# Substitutions in a minibinder against a Flavobacteriales pyrophosphokinase

A methionine on one of the target's helices offered a greasy spot among mostly polar neighbours, and the starting binder laid phenylalanines against it. The target was 2-amino-4-hydroxy-6-hydroxymethyldihydropteridine pyrophosphokinase from a Flavobacteriales bacterium, and the binder was a 64-residue miniprotein.

Target sequence: MNIIYIQIGSNMGDRISYINNSMQQIEDKLGEISNSSKIYESSPWGNINQGNFLNSVIKVESDLDAFKTLKILQEIEENLGRKRIQKWGERCIDLDILFFNNHIIDSKNLTVPHPYIQDRNFVLIPLNEIASTFNHPTLKKDIFALLNDCTDKEEVSIYEI

Starting binder: QVIRFEEMTPEELAEASGQFLAFFLRKMGKAKGRETFERFEDQARLALVEYLKALRKIEEKEAQ

Here is the predicted structure of the unmutated complex.
């Protein structure tokens, strides 16, 4: 049984439906979602009036290894309309492995823990909501301490109906 | 096949959103602790809003 923290993001289309469908597929294909943060909204330029990124972090319990996990997440992204319309910007869904147990993986196709977690409020805030005492295996600080030390000024707020 | 919610009919959206709602209601029933229950409840509320929007579109279409 492995504990996996996954970031789920969407910045185009029916963002909530993409997030919700990805969670259904993750539970069906990967493992049980034992916890989920609230959905947060962030602006790529500090401006919240257009194109805002919605973000959530989930805790998943799975018997699958990290590379199988990556393959499944990539298949879900493809299934959910990850179009190669343009080389930047629009993403119906992004699924990223933040942590896989306390493992350190540094391969061509997979880096775990996900790089630069400590620099991103839109990752740390939802992660802190559900995993505040989790110890980052290379930085040797828990998520609460990483959030407190983070200097990112990106505005992040709870998504409201 | 690629799923694009923006291309779905209201009937397809209602079916999808209804499945999301049912999913999150089940997660609430299994949730360990009040905070986890409330987080899944929030997602169930979002799914319900989308479901009701889709039902209203079906009603408007049939009223024409």
């Amino acid at each position: 049984m492995n504990i996996i923290y996954i970031q789920i993001g969407s910045n185009m289309g029916d963002r909530i439906s993409y997030i919700n469908n990805s969670m259904q597929q993750i539970e069906d294909k990967l493992g049980e979602i034992s916890n989920s943060s609230k959905i947060y909204e962030s602006s790529p330029w500090g401006n919240i009036n257009q194109g805002n990124f919605l973000n959530s972090v989930i805790k998943v319990e799975s018997d699958l290894d990290a590379f199988k996990t990556l393959k499944i997440l990539q298949e879900i992204e493809e299934n959910l309309g990850r179009k190669r319309i343009q080389k930047w910007g629009e993403r119906c869904i992004d699924l990223d492995i933040l942590f896989f147990n306390n493992h350190i993986i540094d391969s061509k196709n997979l880096t775990v823990p996900h790089p630069y977690i400590q620099d991103r409020n839109f990752v740390l805030i939802p992660l802190n909501e559900i995993a505040s005492t989790f110890n980052h295996p290379t930085l040797k600080k828990d998520i609460f301490a990483l959030l407190n030390d983070c200097t990112d000024k990106e505005e992040v707020s709870i998504y409201e109906i | 096949q690629v799923i694009r919610f923006e291309e779905m009919t209201p009937e397809e959206l209602a079916e999808a959103s209804g499945q999301f709602l049912a999913f999150f209601l089940r997660k609430m029933g299994k949730a360990k602790g009040r905070e986890t229950f409330e987080r899944f409840e929030d997602q169930a509320r979002l799914a319900l809003v989308e479901y009701l929007k889709a039902l209203r579109k079906i009603e408007e279409k049939e009223a024409q």

Every structure and every change in binding described here was computed by a prediction model, not measured. Each mutant was built on the best design so far, called the template, and compared with it.

## 1. T36→V/L46→F

Predicted affinity fell sharply, and the mutant could not be placed reliably. Binder T36, in helix 2, had hydrogen-bonded to target N35, which valine's side chain cannot do. Binder L46 had rested against target I16, Y159 and I161, where a ring might have been too bulky. Either substitution could have been responsible.

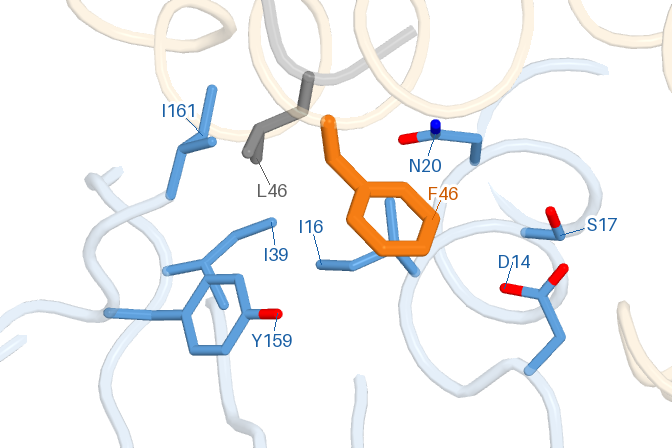
L46→F overlaid on the template's pose near target I16, Y159 and I161, with the old side chain gray, the new one orange and target residues blue. Throughout, dashed lines are the polar contacts of just the one model drawn; the description keeps to bonds found in a majority of the models.

## 2. L46→I

Predicted affinity rose, and this mutant became the template. The binder's isoleucine kept target I16 and I161 but lost Y159, while binder F5 gained a backbone hydrogen bond to target Y18. The branched side chain may have suited this hydrophobic patch better, though the local contacts did not show why.

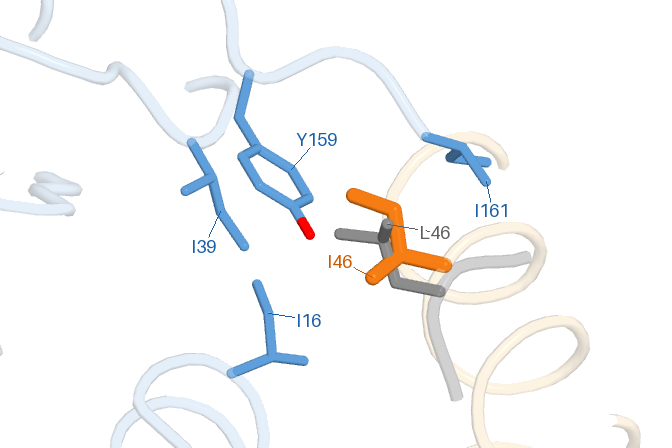
L46→I beside target I16, I39, Y159 and I161.

## 3. F23→W

The larger ring lowered predicted affinity. Binder F23, in helix 1, had lain across target M23, Q24 and E27. Tryptophan kept these, reached target I33 and hydrogen-bonded to E27. However, binder K27 lost its packing on target I33, and binder Q19 its backbone hydrogen bond to target Q24, so the extra bulk may have displaced its neighbours.

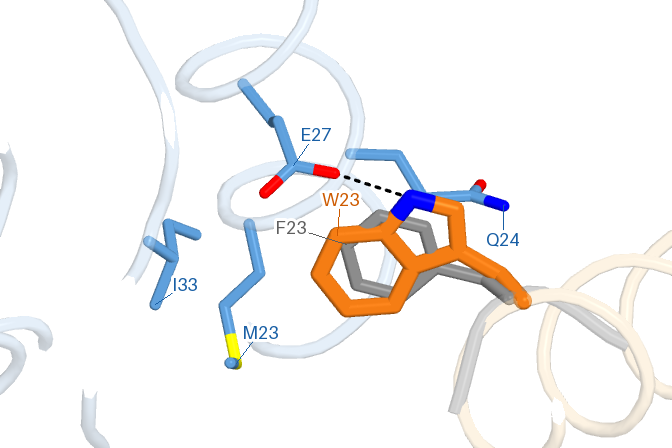
F23→W with target M23, Q24, E27 and I33.

## 4. K27→M/R39→W

This pair brought a steep fall in predicted affinity and left no dependable pose. Binder K27 had formed salt bridges with target E27 and E32, and binder R39 with target E129. Both positive charges facing this acidic surface were removed together, a plausible cause that could not be assigned to either alone.

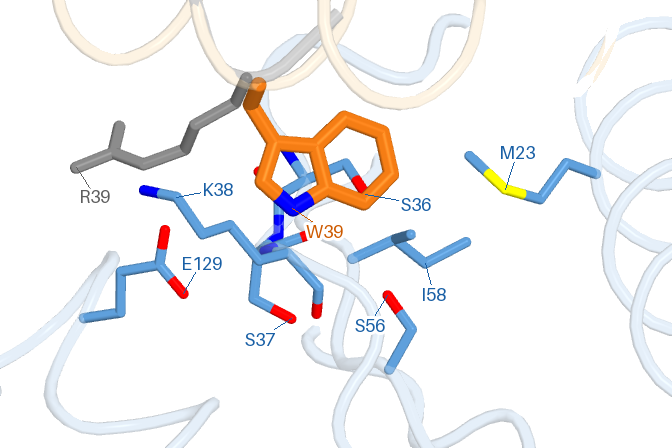
R39→W overlaid on the template's pose near target S36, S37, K38 and E129.

## 5. F23→R

Predicted affinity plunged, and the model settled on no convincing complex. Arginine might in principle have paired with target E27, but the binder lost the flat, nonpolar face that had covered target M23 and Q24. Together with the tryptophan result, this suggested a preference for a ring of phenylalanine's size.

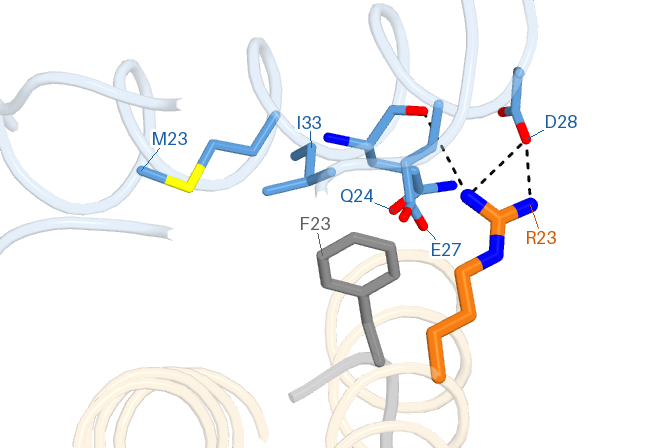
F23→R with target M23, Q24, E27, D28 and I33.

## 6. F5→W/V49→I

Predicted affinity fell a long way, with no trustworthy pose. Binder F5, in the N-terminal loop, had nestled among target D14, S17, Y18 and N21, and binder V49 had been in contact with target I161. Both substitutions added volume, so crowding at either site was possible.

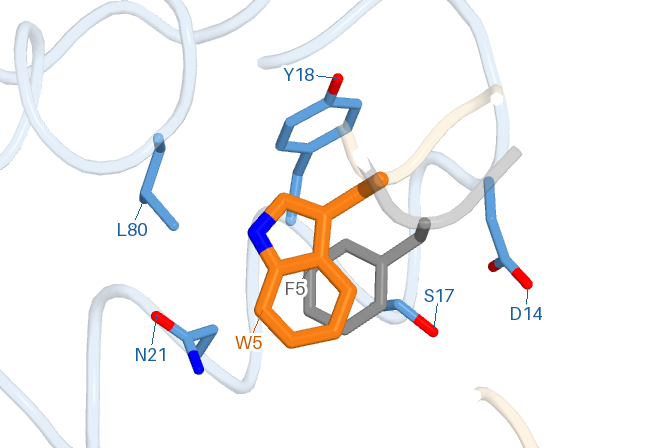
F5→W among target D14, S17, Y18, N21 and L80.

## 7. E6→V/A47→W

The result was a large fall in predicted affinity and a different pose. Binder E6 had hydrogen-bonded to target Y18 and the backbone of D14, whereas valine only grazed target G13. Binder A47 had scarcely reached target N20, and the tryptophan now leaned on target I16 and I39. Lost polar anchoring, added bulk or both could have moved the binder.

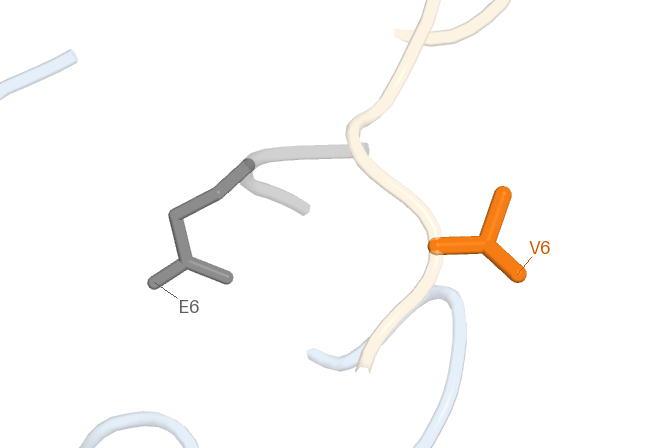
E6→V with the old binder overlaid on the new pose and no target residue near enough to draw.

## 8. F20→N/I46→Q

Predicted affinity dropped heavily. Binder F20 had spread over target S17, N20, N21 and Q24, but asparagine offered only a hydrogen bond to Q24. At binder position 46, glutamine kept target I161 and lost I16. Both sites thus gave up nonpolar packing, which the new bond apparently did not repay.

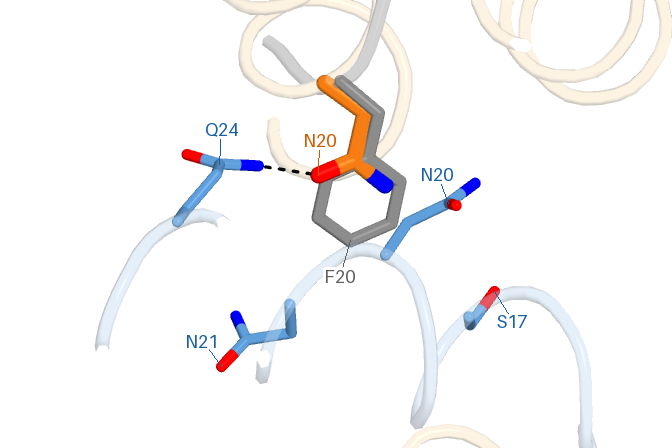
F20→N facing target S17, N20, N21 and Q24.

## 9. F5→D/E6→Y

Here predicted affinity fell steeply, and the binder's position became uncertain. Aspartate replaced the binder's F5 ring with a negative charge that would have sat near target D14. Tyrosine removed the binder's E6 carboxylate, which had bonded to target Y18 and the D14 backbone. Either change could have loosened the loop.

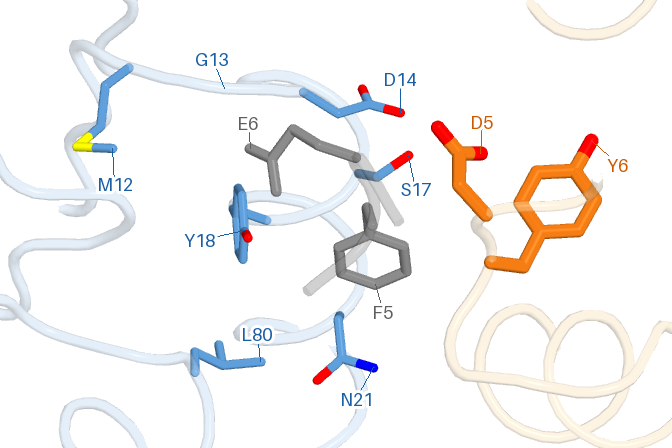
F5→D/E6→Y overlaid on the template's pose near target G13, D14, S17, Y18 and N21.

## 10. F20→L

Even this conservative substitution cut predicted affinity sharply. Leucine still met target N20 and Q24 but no longer reached S17 or N21. Helix 2 also suffered, with binder F40 losing target N35 and binder Q43 its hydrogen bond to target S36. Hydrophobicity alone seemed insufficient, and the breadth of the ring probably mattered.

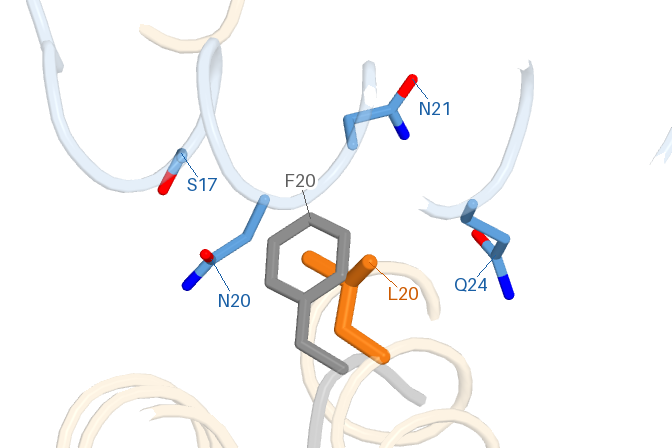
F20→L facing target S17, N20, N21 and Q24.

## 11. R39→K

Predicted affinity fell markedly although the charge was preserved. The binder's lysine kept the salt bridge to target E129 and the packing on I130. It lost arginine's hydrogen bonds to target N35 and the E129 backbone, along with the contact to S36. That pointed to the hydrogen-bond network as more important than charge alone.

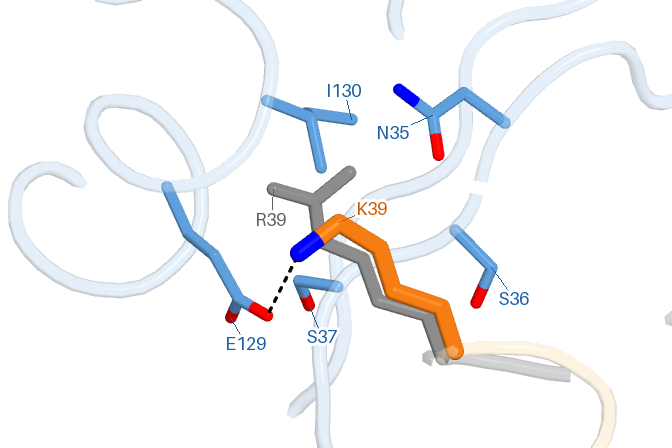
R39→K near target N35, S36, S37, E129 and I130.

## 12. F5→V/F24→W

Predicted affinity fell, and the pose shifted. The binder's valine kept target Y18 but left D14, S17 and N21 for M12, R84 and C92, while binder I3 lost its backbone pairing with target N79. Binder F24 had covered target N20 and M23, and tryptophan stayed on M23 while hydrogen-bonding to N20. The loop appeared to have slipped, though neither substitution was tested alone.

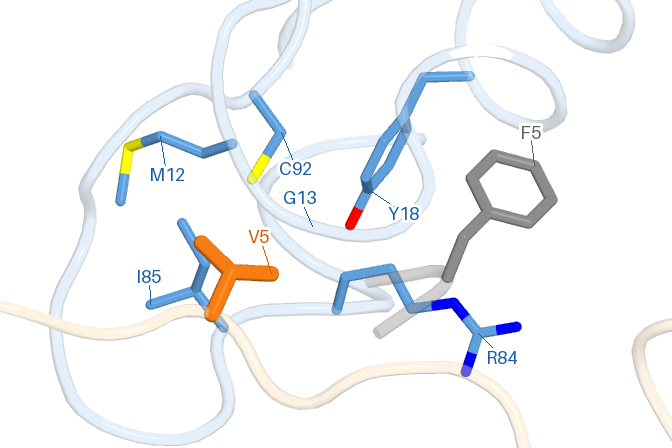
F5→V with the old binder overlaid on the new pose, near target M12, Y18, R84 and C92.

## 13. L13→R/R39→S

A large drop in predicted affinity followed. Binder L13, in helix 1, had only brushed target D14, and arginine found no lasting partner there. Serine at binder position 39 bonded to the backbone of target S36 but no longer reached N35, E129 or I130. That was the more visible loss, although position 13 may have contributed.

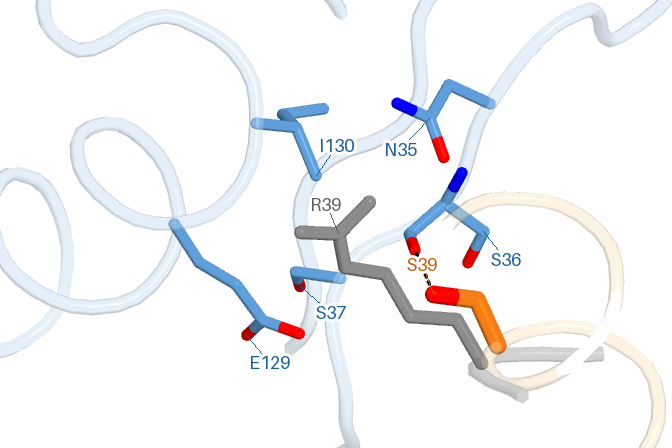
R39→S near target N35, S36, S37, E129 and I130.

## 14. E6→F/F24→Y

Predicted affinity tumbled, and no credible pose emerged. Phenylalanine could not reproduce binder E6's side-chain hydrogen bonding around target D14 and Y18, while tyrosine added a hydroxyl to the binder ring that had covered target M23. Every mutant lacking E6 fared much worse in the predictions, but each carried a second substitution.

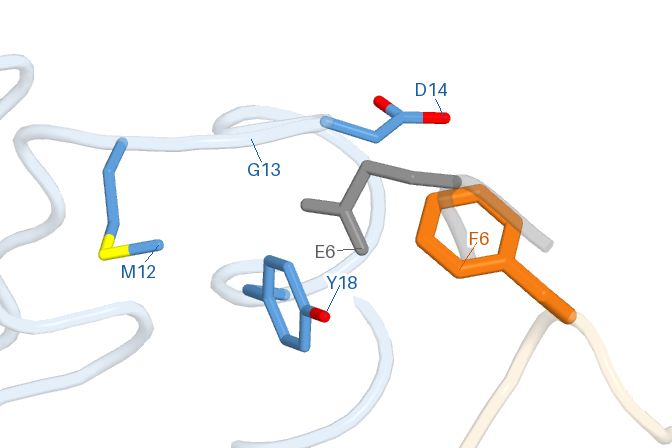
E6→F overlaid on the template's pose near target M12, G13, D14 and Y18.

## 15. R39→N/D42→Y

Predicted affinity rose, and both substitutions entered the template. Binder N39 gave up the salt bridge but hydrogen-bonded to target K38, E129 and the S36 backbone. Binder D42 had hardly met target K38, whereas tyrosine packed against target K38, I39, I158 and I161 and bonded to the backbones of I39 and Y159. The ring plausibly filled an underused patch while asparagine preserved a polar network, but their shares could not be separated.

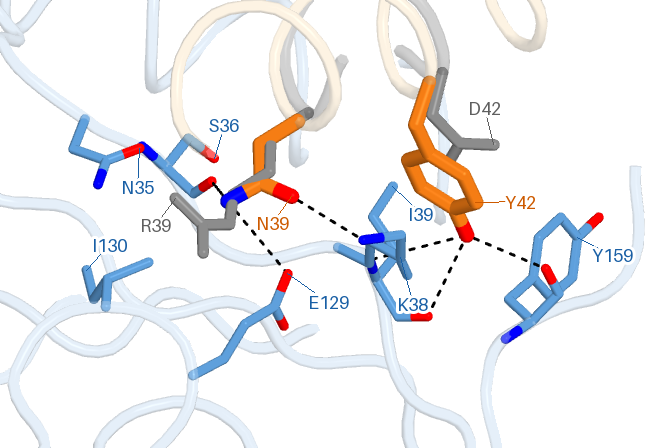
R39→N/D42→Y among target N35, S36, K38, I39, E129, I130 and Y159.

## 16. V2→Y/I3→Q

These loop substitutions lowered predicted affinity. Binder V2 had rested on target G81 and R82, and tyrosine moved to N79. Binder I3 had paired backbone to backbone with target N79 and G81 and packed on L80, but glutamine held no stable contact. Compact nonpolar side chains may have helped keep the two backbones aligned.

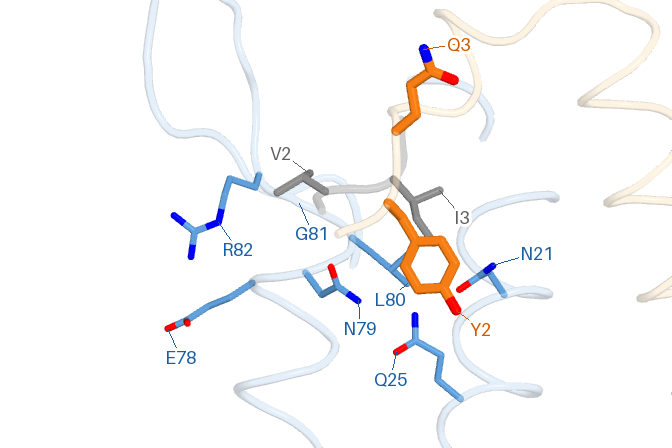
V2→Y/I3→Q alongside target N79, L80, G81 and R82.

## 17. R4→Q

Predicted affinity fell sharply. Binder R4 had packed against target K83 despite their like charges, and glutamine lost that contact. Binder Q1, V2 and I3 also lost contacts with target N79 or G81, suggesting that the long arginine side chain had helped seat the whole N-terminus.

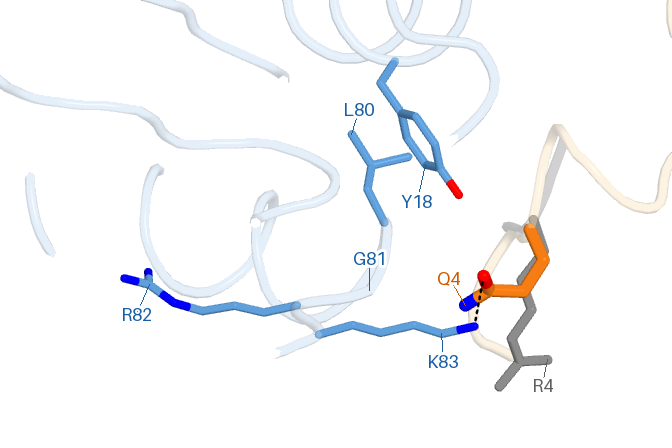
R4→Q near target Y18, L80, G81, R82 and K83.

## What the predictions favored

The best design was mutant 15, which carried R39→N/D42→Y/L46→I. Its modelled interface was confident, and its predicted affinity was far above that of the starting binder.

Final binder: QVIRFEEMTPEELAEASGQFLAFFLRKMGKAKGRETFENFEYQARIALVEYLKALRKIEEKEAQ

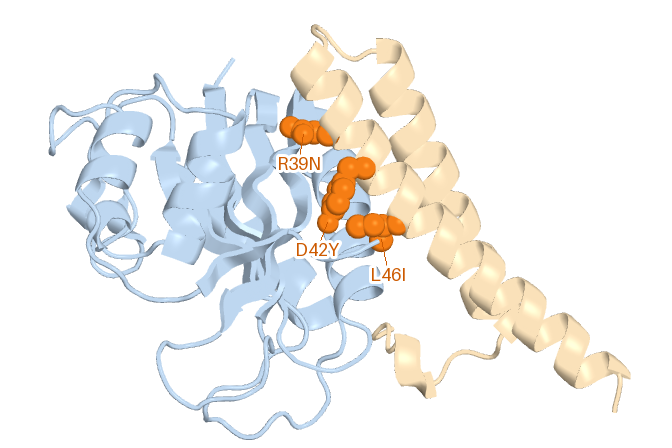
The final complex, with the target pale blue, the binder pale orange and side chains that differ from the start as orange spheres.

On the target helix running from S17 to E27, the predictions favored phenylalanine at binder positions 20 and 23, where single substitutions gave the clearest evidence. Binder F24 beside target M23, and binder K27 facing target E27 and E32, also appeared worth keeping, though they were changed only in pairs.

Around target I16, I39, I158 and I161, the predictions favored isoleucine at binder position 46 and tyrosine at 42, the latter together with asparagine at 39. Position 39 appeared to need hydrogen bonds spanning target N35 or S36 and E129, more than it needed a positive charge.

In the binder's N-terminal loop, they favored arginine at 4 and, on paired evidence, compact nonpolar residues at 2 and 3, phenylalanine at 5 and glutamate at 6. The main things to avoid were resizing well-seated rings, making nonpolar contact residues polar, and assuming that a similar side chain would keep the same hydrogen bonds.